The target is a halobacterial output domain-containing protein from Haloarculaceae, possibly a single domain of it.

Target sequence: MDPLVEQRVGRDRSLSTAVVELVASVSNTRIETLPPLYDAVDPDLLDGAFARSGTGLIAFPYNGHIVSVSGDRTVAVYEG

Starting nanobody, numbered sequentially along the chain: QVQLVETGGGLVQPGGSLRLSCAASGFNFSSYIMGWARQVPGKGLEWVSYISSVGVMFYQDSVKGRFTISRDNAKSTVYLQMNSLKPEDTAVYYCATAGDSGGFLEDADSWGQGTQVTVSS

The two are predicted to dock like this:
Amino acid sequence: MDPLVEQRVGRDRSLSTAVVELVASVSNTRIETLPPLYDAVDPDLLDGAFARSGTGLIAFPYNGHIVSVSGDRTVAVYEG
Amino acid sequence: QVQLVETGGGLVQPGGSLRLSCAASGFNFSSYIMGWARQVPGKGLEWVSYISSVGVMFYQDSVKGRFTISRDNAKSTVYLQMNSLKPEDTAVYYCATAGDSGGFLEDADSWGQGTQVTVSS
């Protein structure tokens, strides 16, 4: 399954912020109209998830999409 | 009494698929982390995938893109859909449950009996 959008997030930017921005873009809406990210995933968990190893993948449903965050800091948004 | 019962293991050729199921009872399933670990012959136990009470899914690198974890709270069952299986996936797969603090393997409270998955020509 191919993502709608995929972005490698630099270390100067949080993964949780990148998730919200990409989902808003895919949904053609403003960030403030999205459901709160914390209802879908702990943002602190995302922001710290790969600090130790940089491996693995986290996926979760958010605003009708499936979002994945990989250990190389790639965020991808899929059709739900 | 907590019980976890795995089914769905078997012998499959490389590139094949299997779906593991783990039926749970004796606890409030919907509030626990559920997941899978595997014991590869001659190696230690390693986590494979787990899913939080709110549906956040975690995968180790070696299975991402090939395995999909899911849960059905109404049936108190967690699933592992395993696609594109490789000989390296040969292991006993264990279902486990953990509380919502710490890492999955470190916090695992209860384990099933295991189901054998063998990927071989």

All structures and binding outcomes described here came from a model's predictions rather than from measurements.

## Trial 1: positions 54 and 104

The nanobody's valine 54 was changed to lysine in CDR2, and phenylalanine 104 to arginine in CDR3. Neither original residue had a steady contact with the target. The variant scored above the starting design and became the baseline, carrying both changes forward.

Lys54 hydrogen-bonded to the backbone of target Tyr38, and Arg104 rested against target Leu45. The binder's Phe58 traded target Leu45 and Ile58 for Gly56. Long, flexible side chains probably helped by reaching the target, though either change could have been responsible.

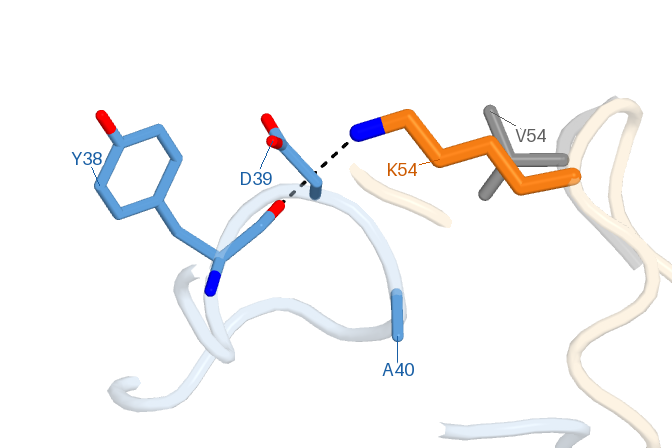
Valine 54 to lysine, with the old side chain gray, the new one orange and target Tyr38, Asp39 and Ala40 blue. Each close-up shows one of several predicted models, with close polar atoms joined by dashes; the discussion ignores those that don't recur across predictions.

## Trial 2: positions 103 and 104

In CDR3, glycine 103 became histidine and arginine 104 became tyrosine. Gly103 had grazed target Leu45, while Arg104 had packed against it. The pair came out far behind in the prediction.

Both rings only brushed Leu45, suggesting that they were poor substitutes here for arginine's flexible stem.

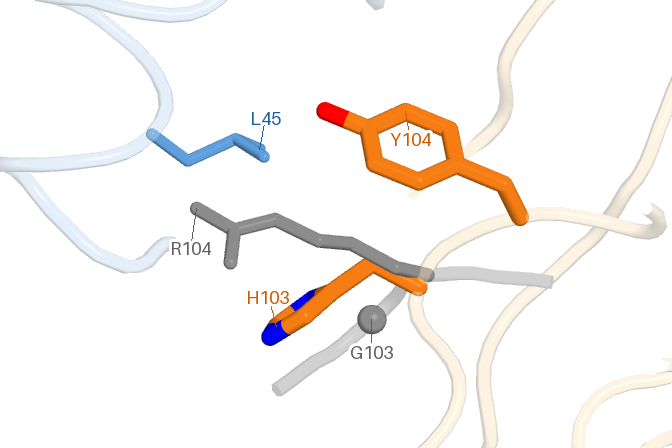
Glycine 103 to histidine and arginine 104 to tyrosine near target Leu45, with the old binder laid onto the new pose.

## Trial 3: positions 58 and 103

Phenylalanine 58, which lay against target Gly56, was changed to leucine, and glycine 103, at the fringe of target Leu45, to asparagine. The calculation strongly disfavored the result.

No reliable pose emerged, leaving no contacts to interpret. Glycine exposes flat backbone, which a phenyl ring may have covered better than leucine.

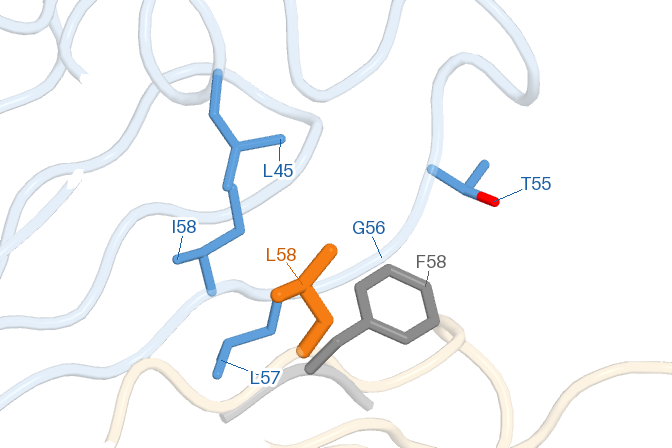
Phenylalanine 58 to leucine, with target Leu45 and Thr55 through Ile58.

## Trial 4: positions 53 and 57

This trial changed serine 53 to glycine and methionine 57 to isoleucine in CDR2. Ser53 had no lasting target contact, whereas Met57 packed on target Ala59 and shared a backbone hydrogen bond with it. The variant scored far below the baseline.

The model could not place it with confidence. Branching near the backbone may have disturbed the pairing with the target's strand, or glycine may have loosened the loop.

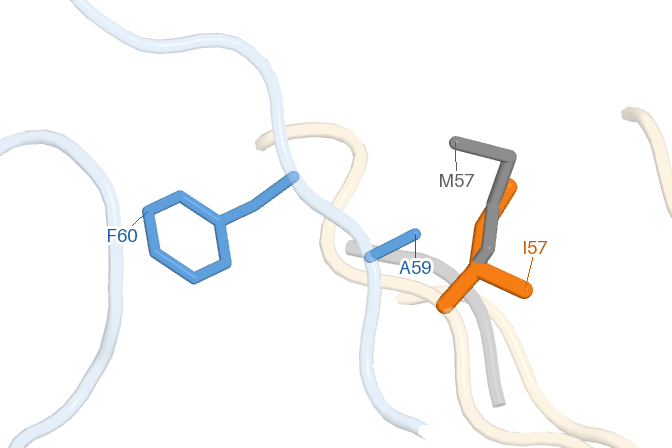
Methionine 57 to isoleucine beside target Ala59 and Phe60.

## Trial 5: positions 54 and 59

Lysine 54, bonded to the backbone of target Tyr38, became arginine. Tyrosine 59, which lay on target Leu57 and hydrogen-bonded to it backbone to backbone, became asparagine. Predicted binding was much weaker.

The pose was uncertain. Arginine preserved the charge, so suspicion fell more on the short, polar asparagine, an unlikely cover for a leucine.

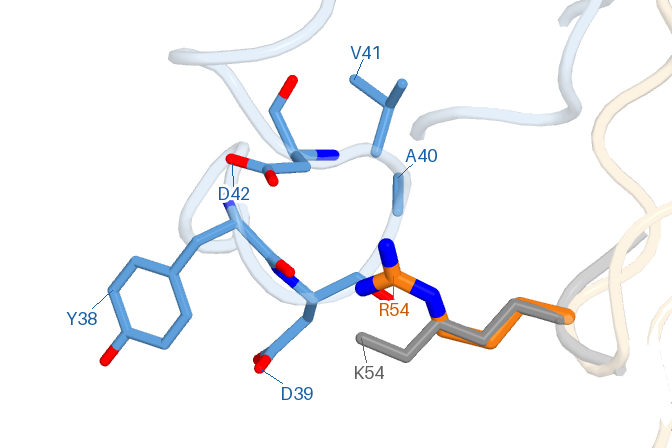
Lysine 54 to arginine near target Tyr38 through Asp42, with the variant laid onto the earlier design's pose.

## Trial 6: positions 59 and 103

Tyrosine 59, the partner of target Leu57, was changed to arginine, and glycine 103, just touching target Leu45, to tyrosine. The variant scored about level with the baseline and was not carried forward.

Arg59 kept both the backbone bond and the packing, plausibly through its long stem, and Tyr103 settled on Leu45. The binder's Gln60 gained hydrogen bonds to target Thr55 and Gly56, and its Phe58 reached target Ile58. However, its Met57, Lys64 and Arg104 lost their packing, so gains and losses may have cancelled.

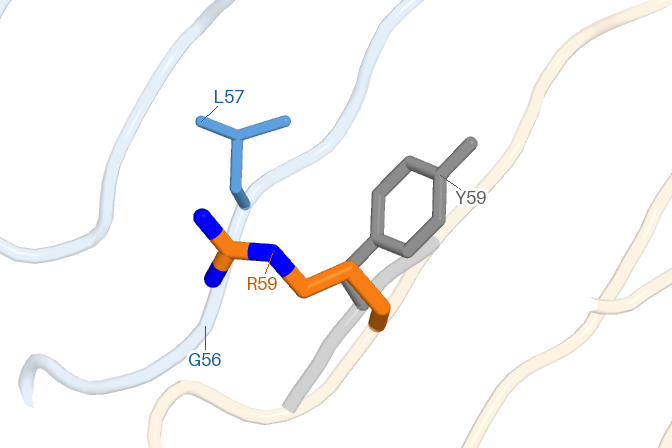
Tyrosine 59 to arginine beside target Gly56 and Leu57.

## Trial 7: positions 56 and 59

Valine 56, nestled against target Val41 and Phe60, became histidine, while tyrosine 59, on target Leu57, became isoleucine. The prediction put this design far behind.

It had no dependable pose. A larger, polar ring probably fitted badly between two hydrophobic side chains, although losing Tyr59 could also explain the drop.

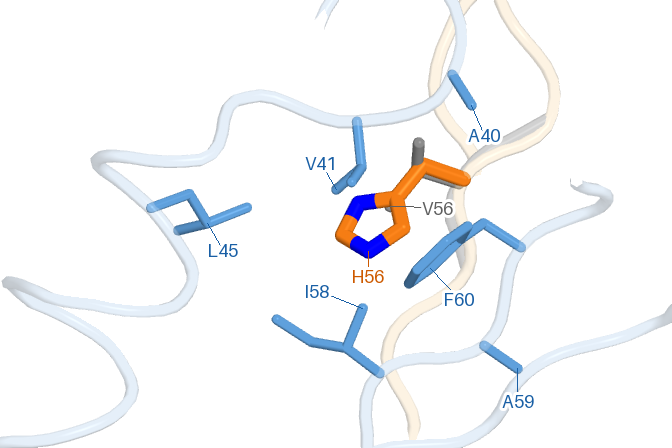
Valine 56 to histidine near target Val41 and Phe60, with the variant laid onto the earlier design's pose.

## Trial 8: positions 56 and 59

Valine 56 was next changed to serine and tyrosine 59 to valine, altering the same contacts with target Val41, Phe60 and Leu57. This combination was heavily disfavored.

Again the model found no convincing placement. Both replacements were smaller and presumably left hydrophobic target surface uncovered.

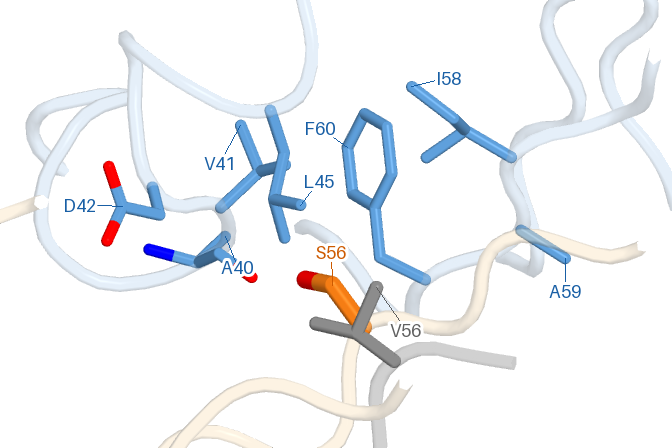
Valine 56 to serine, with target residues including Val41, Ile58 and Phe60.

## Trial 9: positions 102 and 103

Glycine 102 became arginine and glycine 103 became isoleucine. Both had skimmed target Leu45, and Gly102 had also grazed target Asp42. The variant was predicted to bind much more weakly.

Arg102 formed no stable contact, despite the nearby acid. Ile103 packed on Leu45, but the binder's Arg104 no longer did. Removing two glycines may also have restricted CDR3's shape.

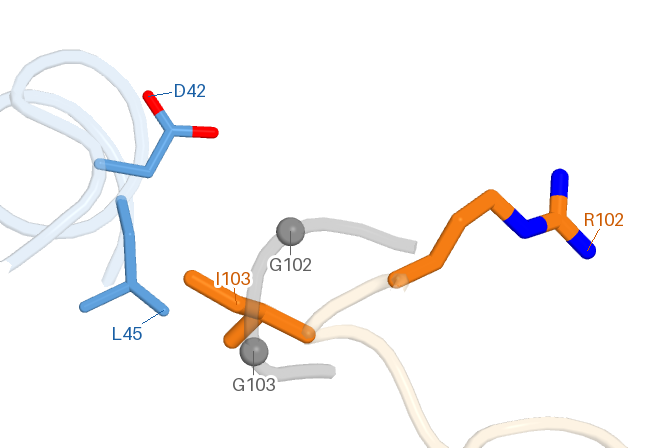
Glycine 102 to arginine and glycine 103 to isoleucine near target Asp42 and Leu45.

## Trial 10: positions 58 and 104

Phenylalanine 58, on target Gly56, was changed to methionine, and arginine 104, on target Leu45, to lysine. The design scored well below the baseline.

Met58 lay on target Leu45 and Ile58 instead, and Lys104 scarcely met Leu45. Retaining hydrophobicity and charge was apparently not enough when the shapes differed.

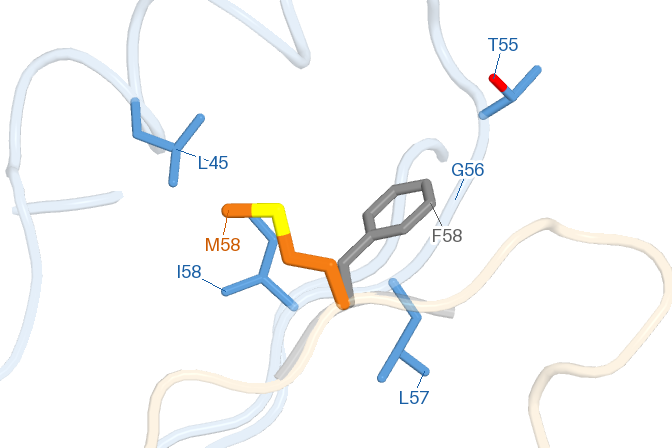
Phenylalanine 58 to methionine, with target Leu45 and Thr55 through Ile58.

## Trial 11: positions 58 and 59

Phenylalanine 58 became tyrosine and tyrosine 59 became methionine. The originals had covered target Gly56 and Leu57, respectively. The calculation disfavored the pair by a wide margin.

Tyr58 contacted target Gly56 and Ile58, the binder's Asp61 gained packing on Gly56, and its Glu106 formed a salt bridge with target Arg52. Met59 retained only the backbone bond, however, and the binder's Met57 and Arg104 lost their packing. Those losses seemingly outweighed the additions.

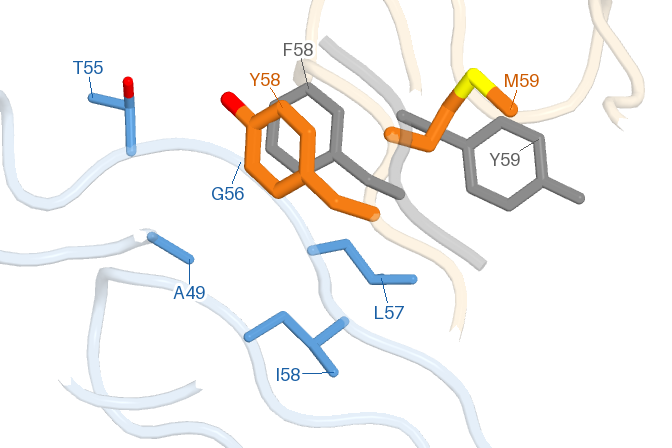
Phenylalanine 58 to tyrosine and tyrosine 59 to methionine, with target Ala49 and Thr55 through Ile58.

## Trial 12: positions 54 and 59

Lysine 54, the hydrogen-bond donor to target Tyr38, was changed to leucine, and tyrosine 59, on target Leu57, to phenylalanine. The variant came out far behind in the prediction.

Leu54 could not make that bond and merely grazed target Asp39, Ala40 and Pro61. Phe59 held its backbone bond without packing on Leu57, and the binder's Arg104 left target Leu45. Any of these losses could have mattered.

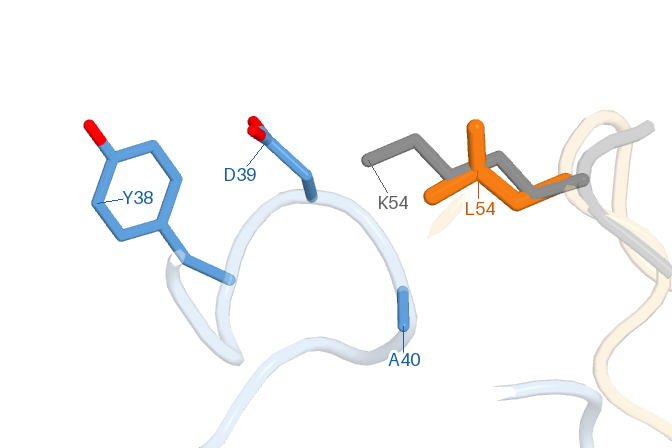
Lysine 54 to leucine near target Tyr38, Asp39 and Ala40.

## Trial 13: positions 54 and 104

Lysine 54 to leucine was now paired with arginine 104 to valine, replacing the residues that touched target Tyr38 and Leu45. Binding was predicted to be far weaker.

Leu54 only brushed target Asp39 and Ala40, and Val104 hardly reached Leu45. Both side chains were probably too short, and removing positive charges may have been costly against this acidic target.

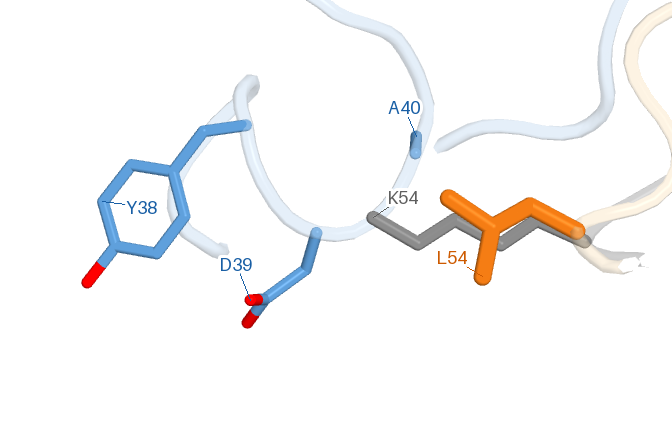
Lysine 54 to leucine in this variant, with target Tyr38, Asp39 and Ala40.

## Trial 14: positions 32 and 55

Tyrosine 32 became histidine in CDR1, and glycine 55 became leucine in CDR2. Tyr32 had no steady target contact, while Gly55 lightly touched target Ala59, Phe60 and Pro61. This design scored far above the baseline and replaced it, with both changes kept.

Leu55 packed on Pro61, whose nonpolar ring suits a hydrophobic partner. His32 made no steady contact, so leucine was the likelier cause, though it was not tested alone.

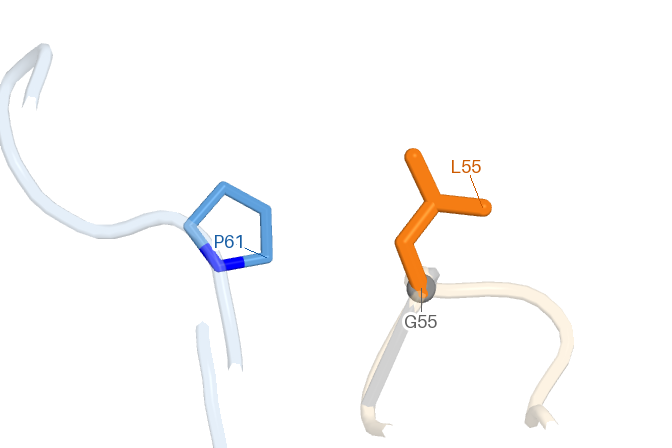
Glycine 55 to leucine beside target Pro61.

## Trial 15: positions 59 and 104

Tyrosine 59, still on target Leu57, was changed to alanine. Arginine 104, which had no steady contact in the new baseline, was changed to tyrosine. The calculation strongly disfavored this variant.

Ala59 kept the backbone bond but lost the packing, and the binder's Met57 stopped packing on target Ala59. Tyr104 met target Leu45 and Ala49, which apparently could not offset the thinner contact along the strand.

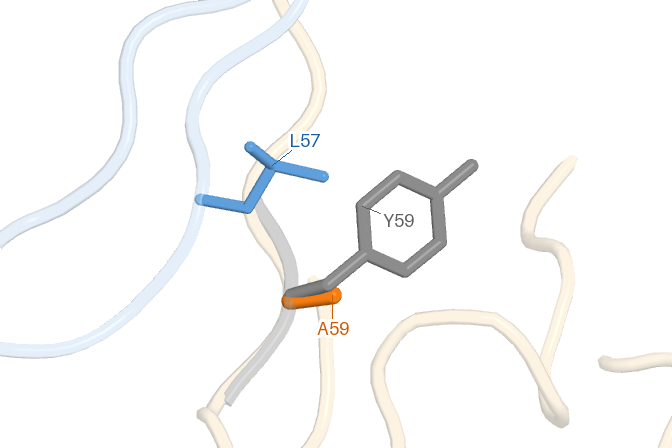
Tyrosine 59 to alanine beside target Leu57.

## Trial 16: positions 55 and 56

Leucine 55, against target Pro61, became aspartate, and valine 56, against target Val41 and Phe60, became isoleucine. The variant was predicted to bind far more weakly.

Asp55 still touched Pro61, but a charged carboxylate probably paid a price for shedding water there. Ile56 kept Val41 and lost Phe60, hinting at a close size requirement.

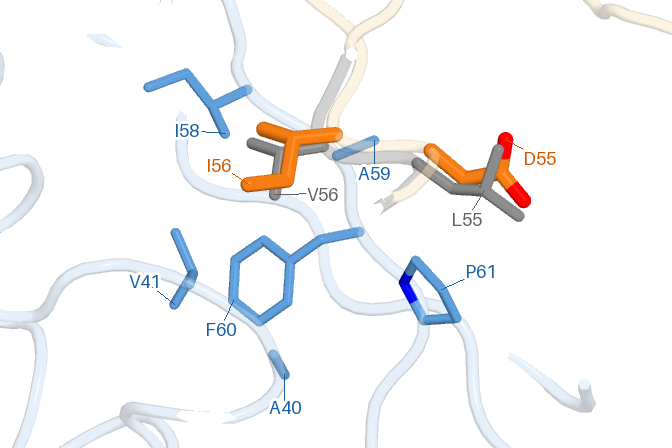
Leucine 55 to aspartate and valine 56 to isoleucine, with target residues including Val41, Phe60 and Pro61.

## The resulting design

The best design came from trial 14 and carried His32, Lys54, Leu55 and Arg104. It scored far above the starting nanobody, with a confidently predicted interface.

Final sequence: QVQLVETGGGLVQPGGSLRLSCAASGFNFSSHIMGWARQVPGKGLEWVSYISSKLVMFYQDSVKGRFTISRDNAKSTVYLQMNSLKPEDTAVYYCATAGDSGGRLEDADSWGQGTQVTVSS

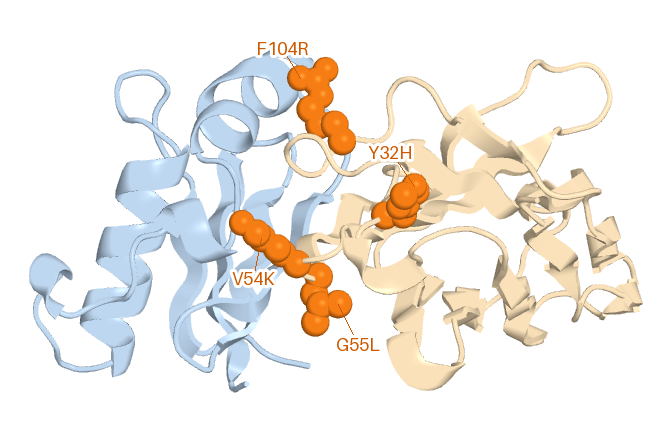
The whole final complex, with the target pale blue, the binder pale orange and side chains that differ from the start as orange spheres.

## What this target wants

The predictions favored a CDR2 paired with the target's strand, through backbone hydrogen bonds from binder Met57 to target Ala59 and from binder Tyr59 to target Leu57. Around those bonds, they favored hydrophobic leucine at binder position 55 for target Pro61, compact valine at 56 for target Val41 and Phe60, unbranched methionine at 57, and phenylalanine at 58 over target Gly56. Position 59 fared best with a side chain that packed on target Leu57, as tyrosine and, in one pairing, arginine did. The framework extended the interface, with Asp61 meeting target Thr55 and Gly56, and Lys64 meeting target Leu57.

Lys54 and Arg104 belonged to the favored design, although neither held a steady contact in its final model. The calculation disfavored variants that put polar residues at binder positions 55 or 56, shortened 59, or gained CDR3 contacts while giving up packing along the strand. Because every trial combined two changes, these preferences for individual positions remain inferences.